# Nanobody mutations against a HicB family antitoxin

The target is a type II toxin-antitoxin system HicB family antitoxin from Betaproteobacteria.

Target sequence: MYYPAQFTPAKEGGFVVTFRDLPEAITQGDNLTEAREMAVDVLLSTINFYLEEKYPVPLPSQAQEGEQLIKLPTSISAKVLLLNEMLNQEIGKVKPKTIK

Starting nanobody, numbered sequentially along the chain: QVQLVESGGGLVQAGGSLRLSCAASGFTFSRYAMGWYRQAPGKQRELVAAINILGEPDYGDSVKGRFTISRGNAKNTVYLQMNSLSVEDTAVYYCARGRHGGLFLEYPRRVAYWGQGTQVTVSS

Here is the predicted structure of the unmutated complex.
Amino acid sequence: MYYPAQFTPAKEGGFVVTFRDLPEAITQGDNLTEAREMAVDVLLSTINFYLEEKYPVPLPSQAQEGEQLIKLPTSISAKVLLLNEMLNQEIGKVKPKTIK
Amino acid sequence: QVQLVESGGGLVQAGGSLRLSCAASGFTFSRYAMGWYRQAPGKQRELVAAINILGEPDYGDSVKGRFTISRGNAKNTVYLQMNSLSVEDTAVYYCARGRHGGLFLEYPRRVAYWGQGTQVTVSS
């Protein structure tokens, strides 16, 4: 499972990384290589938050022009799909807390 | 080691203003969301305001329009401007650092580090 991420040049150098599907997943690196590493880390931490709280996990959108794909490991992707299916069977709607 | 040191608390009359500061050290300040929480006696700790690494703020409903969070990355400091204070704003105010650059509102267990707190007392 791959989430699209936007890499935006920072004024101080390096890149700020944001995820359209996960507004709370924001990080920064001093160069592109570090920014990708930080993007993987923040993606995992954010998805684990949803899993721990038992909130429906936003699934990845199609990448737009200029976005890079960040891989969610297969084992974690399976947990996401299982949780979302389980929640869909229980109550139909559980919204995550909105974070900017 | 991570340190968060609050200042600017005190006694103020209702309708008055205070500005809190939180000086941060021991980490790369620009990489983390910062926030302010408060706890009144007998109540649970609640989010007051948070600001992500993009400078985008979010506020608890009871403080919207009265409080303003800001950050000075060059000074490693987060600020809370509190206007139109009322007795209901009396609490210990805590500086908080997130785990990443984004926000997790209403989830104090997702705060990575807390300051020691500063008392704000609003008198009628």

All structures and binding outcomes here come from computation, and none has been measured.

## Step 1: G101F+Y107M

This CDR3 pair is predicted to bind far worse than the starting design, which remains the reference. Originally, binder G101 makes a backbone-to-backbone hydrogen bond with target I26, while binder Y107 lies against target F49, Y55 and K97 and hydrogen-bonds to Y55. The variant cannot be placed reliably, so its contacts are unknown and neither mutation can be singled out.

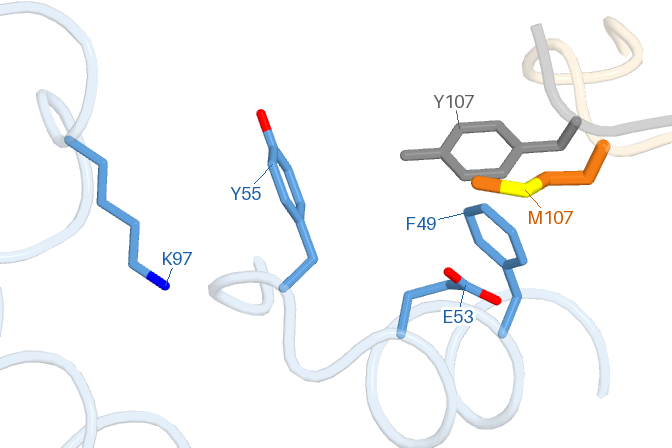
Y107M near target F49, Y55 and K97, with the old side chain gray, the new one orange and target residues blue. Each close-up shows one of several predicted models, with close polar atoms joined by dashes; the text goes by what most predictions agree on, which may be fewer bonds.

## Step 2: H100K+L103Q

H100K+L103Q is expected to reduce affinity and is dropped. Binder H100 contacts target D41, V42 and S45, hydrogen-bonding to S45, whereas lysine meets target M38 instead. Binder residue 103 leaves target K100 for E24 and I26. Its new glutamine bonds to the I26 backbone while binder G101 loses its own bond there, a possibly unfavorable exchange.

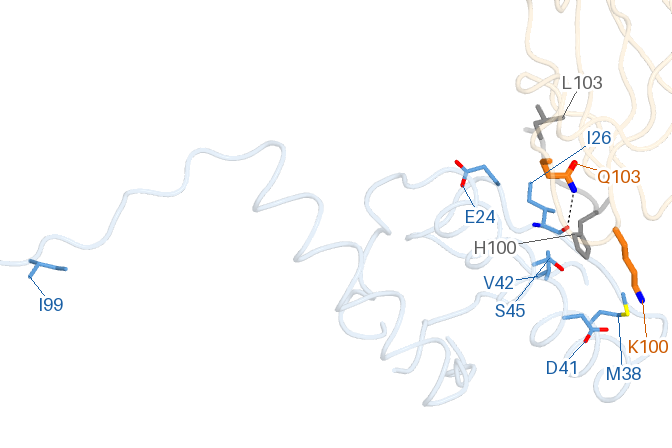
H100K and L103Q among target E24, I26, M38, D41, V42 and S45.

## Step 3: R110I

Predicted binding is about the same with R110I, so the reference stands. Isoleucine keeps this CDR3 position against target F49 but gives up the salt bridge to target E52. The hydrogen bond from binder Y107 to target Y55 also disappears. Nonpolar contact may compensate for these polar losses.

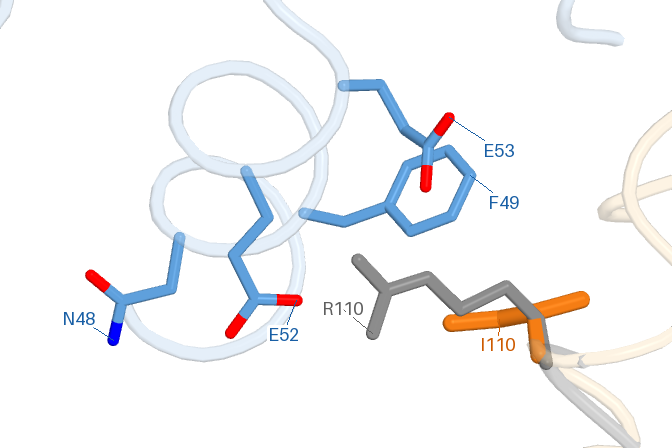
R110I beside target F49 and E52.

## Step 4: G102L+Y107M

The pair G102L+Y107M is predicted to destabilize the complex and is not kept. Binder G102 only grazes target E24 and I26, while leucine contacts target T46. Methionine at 107 retains target F49 but trades Y55 and K97 for E53. The nanobody shifts, losing its N52 contact and G101 backbone bond with target I26, which may explain the decline.

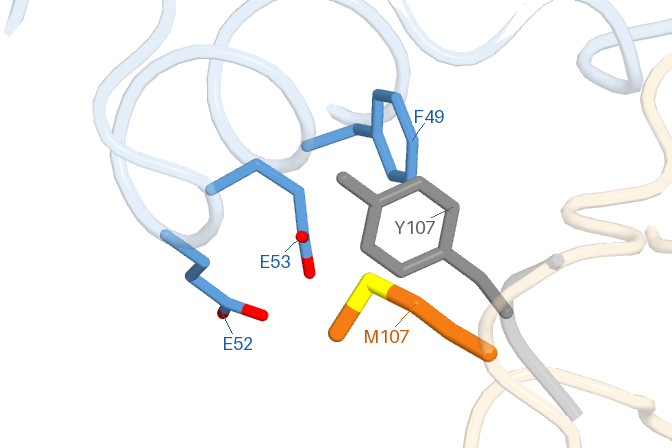
Y107M near target F49, E52 and E53, with the old binder overlaid on the new pose.

## Step 5: R109Y

R109Y is roughly level by the score, leaving the reference unchanged. A CDR3 salt bridge with target E53 becomes a hydrogen bond, and the ring meets target F49. Elsewhere, binder D58 gains a salt bridge to target K100, and binder Y107 loses its bond to target Y55. The gains and losses appear to cancel.

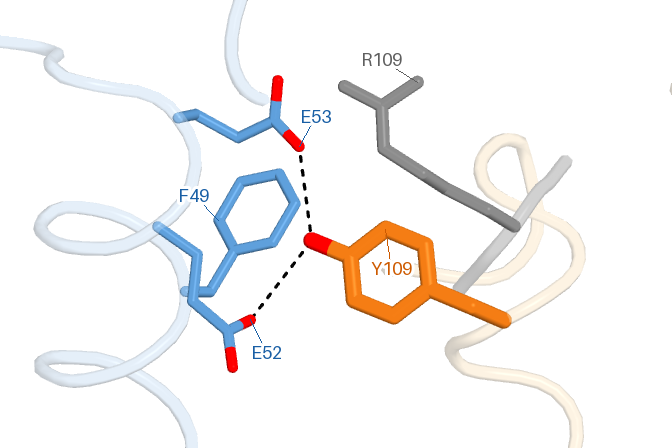
R109Y alongside target F49, E52 and E53.

## Step 6: N52Q+H100Y

A large drop in affinity is expected from N52Q+H100Y, which is discarded. In the reference, CDR2 residue N52 touches target I26, and binder H100 sits against the target helix bearing D41, V42 and S45. No dependable arrangement emerges for the variant, so contacts cannot explain the loss.

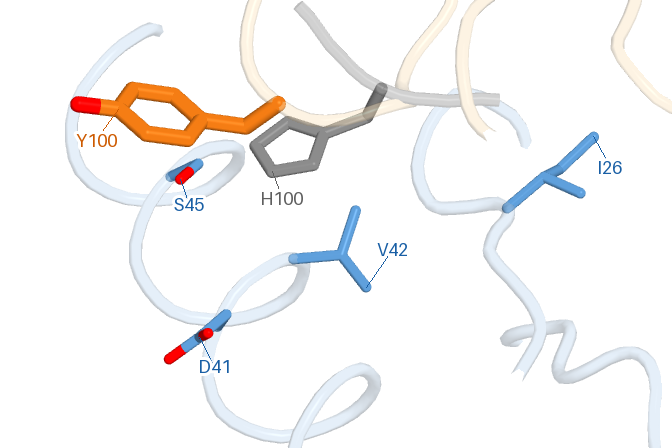
H100Y with target I26, D41, V42 and S45.

## Step 7: R31K+G102N

R31K+G102N is predicted to stabilize the complex and becomes the reference. In CDR1, lysine preserves the salt bridges to target D30 and E34 and adds close contact with Q28 and D30. Binder N102 hydrogen-bonds to the backbone of target E24 and rests against I26, where glycine made little contact.

Binder S30 and H100 gain hydrogen bonds to target E12 and T27, respectively, although binder N52, Y107 and R110 lose interactions. A small amide plausibly suits the target's backbone here, but the contributions of the two mutations are not separated.

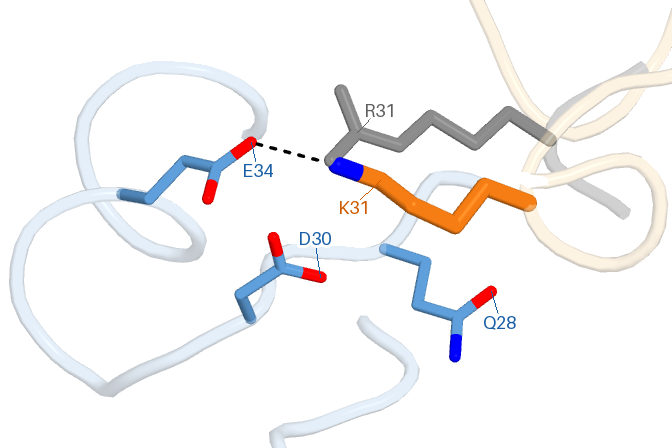
R31K facing target Q28, D30 and E34.

## Step 8: D58T+H100D

This pair is far inferior by the score and is set aside. CDR2 residue D58 only brushes target K100, and threonine has no persistent contact. Binder H100, by now hydrogen-bonded to target T27 and D41 and touching M38 and V42, becomes an aspartate that retains only V42. Repulsion from target D41 is a plausible cause, though D58T may contribute.

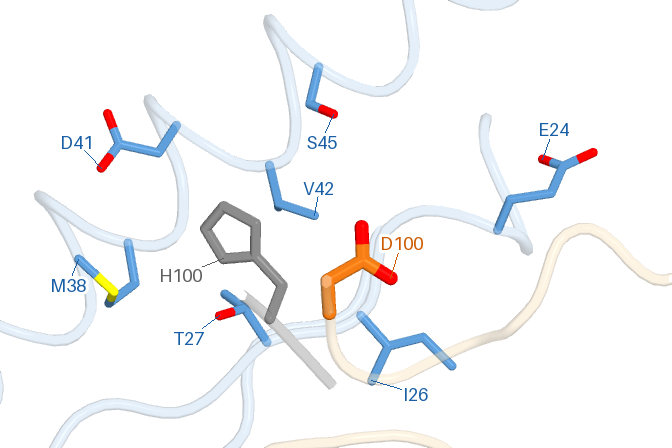
H100D near target T27, M38, D41 and V42.

## Step 9: G101K

With G101K, the nanobody is predicted to bind far worse, so glycine stays. The variant has no trustworthy placement. Glycine's backbone bond to target I26 holds CDR3 close to a target strand, and a long side chain probably cannot fit there or disturbs the loop's shape. That reading also fits G101F in step 1.

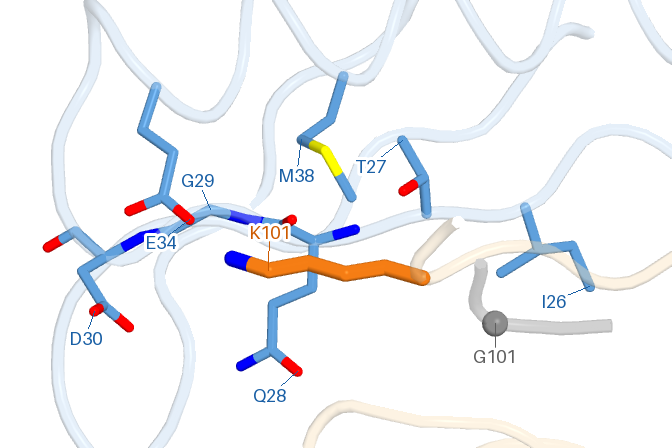
G101K overlaid on the earlier design's pose, near target I26, T27, Q28 and M38.

## Step 10: H100A

H100A is predicted to destabilize the complex greatly and is rejected. Alanine loses histidine's hydrogen bonds to target T27 and D41 and its contacts with M38 and V42, merely skimming I26. The binder moves, and its S30, N102 and L105 also lose interactions, suggesting that histidine helps seat the wider interface.

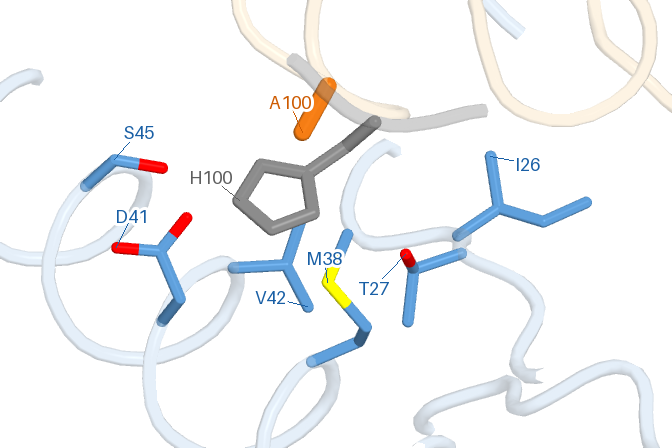
H100A among target I26, T27, M38, D41 and V42.

## Step 11: L54I+R110N

Together, L54I+R110N are expected to reduce affinity, and neither is kept. In CDR2, I54 sits more firmly against target I26 than leucine does. Binder R110 only grazes target S45 in this reference, and asparagine finds no steady partner. The cost may be indirect, since binder H100 loses target T27 and binder L105 loses target F49.

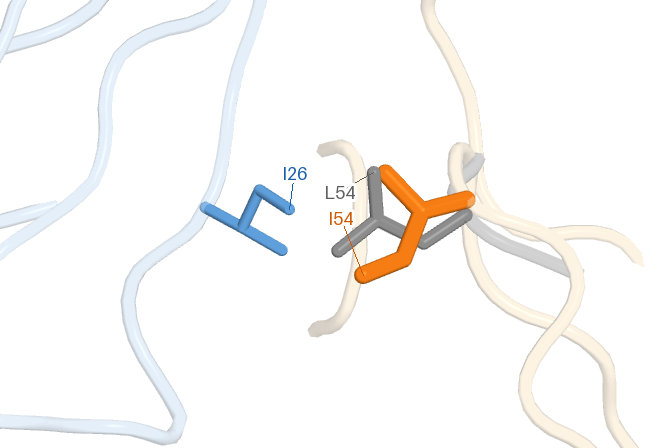
L54I next to target I26.

## Step 12: S30R

S30R is expected to enhance affinity and joins the reference. Serine's hydrogen bond to target E12 gives way to an arginine that lies along E12 and forms a salt bridge with target D30. Binder R110 also regains target F49. A longer, positive CDR1 side chain seems to suit this acidic patch.

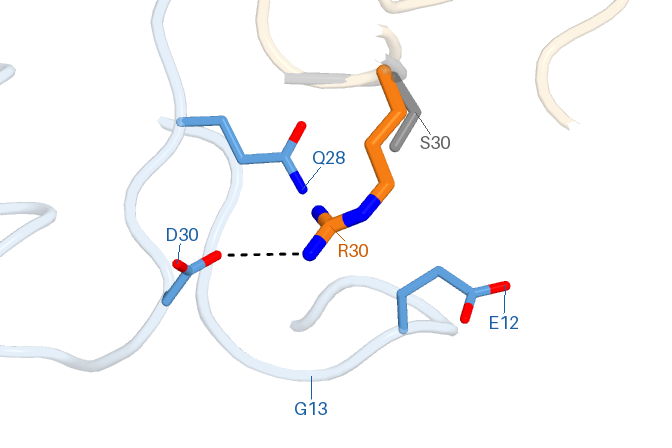
S30R with target E12, G13, Q28 and D30.

## Step 13: R110D

The R110D variant is predicted to bind far worse and is dropped. Here arginine contacts target F49 and forms a salt bridge with E52, but aspartate holds neither. Binder H100 also loses target T27. Since isoleucine is tolerated in step 3, the likely problem is lost nonpolar contact combined with negative charge near target E52 and E53.

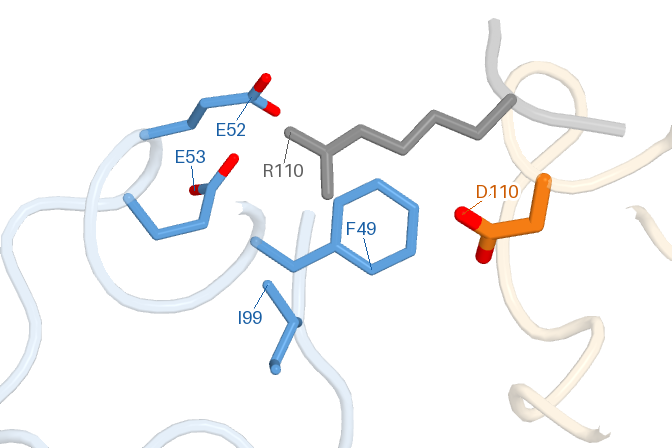
R110D near target F49, E52 and E53.

## Step 14: H100A

Repeated with binder R30 present, H100A is again far inferior by the score, and histidine stays. Alanine now touches target D41 and V42 but lacks the hydrogen bonds to T27 and D41. Binder R30, N102 and F104 lose contacts, while L54 and R110 gain some. A methyl group appears too small to do the ring's job.

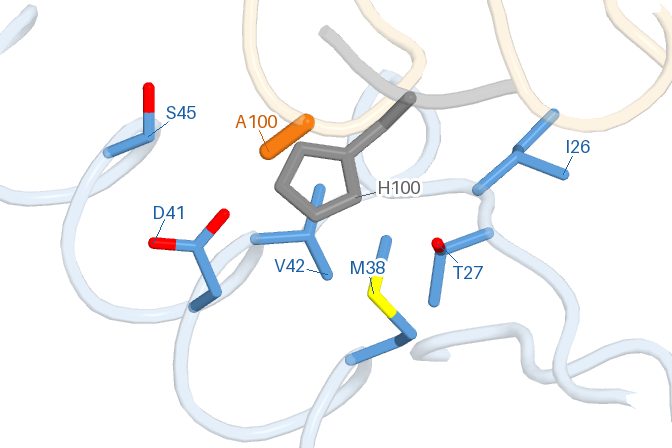
H100A beside target T27, M38, D41 and V42.

## Step 15: R110W

R110W is superior by the score and is carried forward. Tryptophan gives up the salt bridge to target E52 but spreads across target N48, F49 and E52 and hydrogen-bonds to E53. Its broad ring and NH donor plausibly match this partly aromatic, partly acidic helix surface.

Binder Y107 regains its bond to target Y55, and binder R30 adds a salt bridge to target E12. Meanwhile, binder H100 loses target T27, and N102 loses its bond to the target E24 backbone.

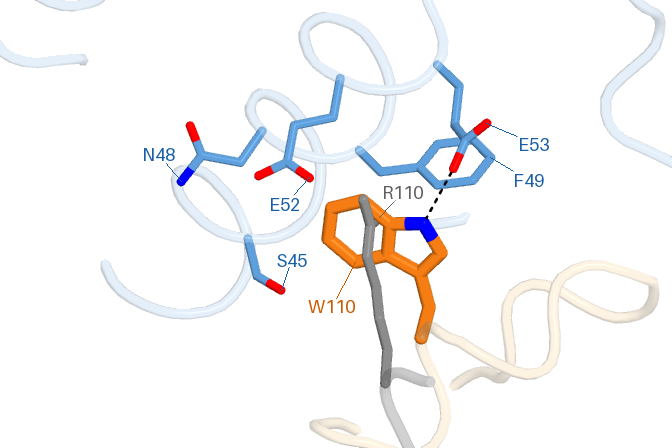
R110W against target N48, F49, E52 and E53.

## Step 16: H100Y

On its own, H100Y is predicted to bind worse, so the reference holds. Tyrosine keeps histidine's contacts with target D41 and V42, adds M38 and S45, and hydrogen-bonds to D41 and S45. However, binder Y107 loses its packing against target Y55, and binder W110 loses target N48 and its bond to E53. The larger ring may gain locally at the expense of the rest of CDR3.

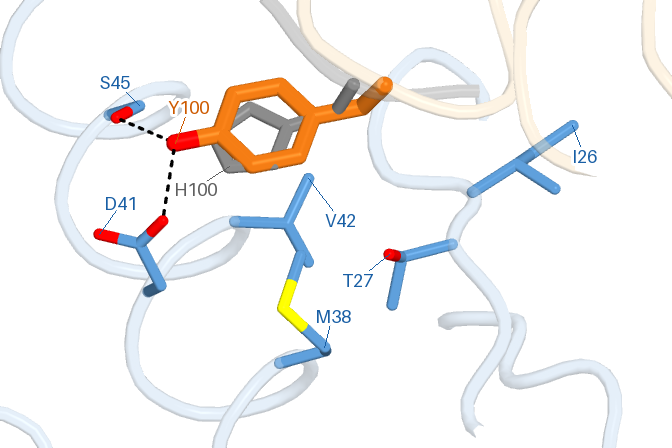
H100Y among target M38, D41, V42 and S45.

## The design with S30R+R31K+G102N+R110W

The best design combines steps 7, 12 and 15. It is predicted to bind far better than the start, with a confidently modelled interface.

Final sequence: QVQLVESGGGLVQAGGSLRLSCAASGFTFRKYAMGWYRQAPGKQRELVAAINILGEPDYGDSVKGRFTISRGNAKNTVYLQMNSLSVEDTAVYYCARGRHGNLFLEYPRWVAYWGQGTQVTVSS

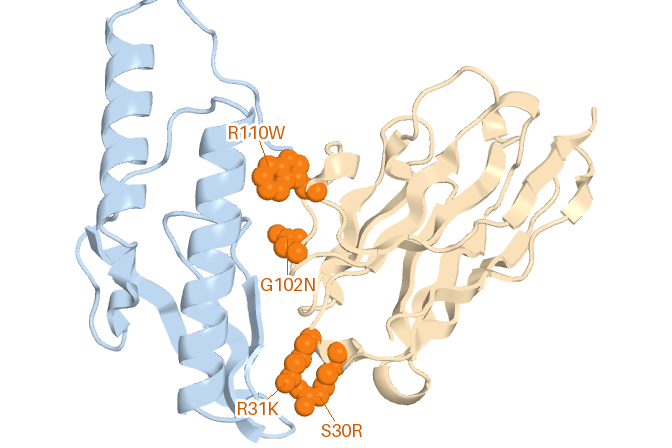
The whole final complex, with the target pale blue, the binder pale orange and side chains that differ from the start as orange spheres.

## What this target wants from a binder

In CDR1, the predictions favor positive side chains, R30 and K31, facing target E12, D30 and E34. In CDR3, they favor histidine at 100 against target D41 and V42, and glycine at 101 for backbone pairing with target I26. Binder N102 fits beside target E24 and I26, though it is only tested together with R31K.

Around target F49, the favored design presents aromatic F104, Y107 and W110, with the clearest evidence for tryptophan. Binder position 109 accepts arginine or tyrosine toward target E53. Binder I53 contacts target I26 and T27 but, like F104, is never varied.

The predictions argue against replacing binder H100, adding bulk at 101, or placing aspartate at 100 or 110, near the target's acidic helix.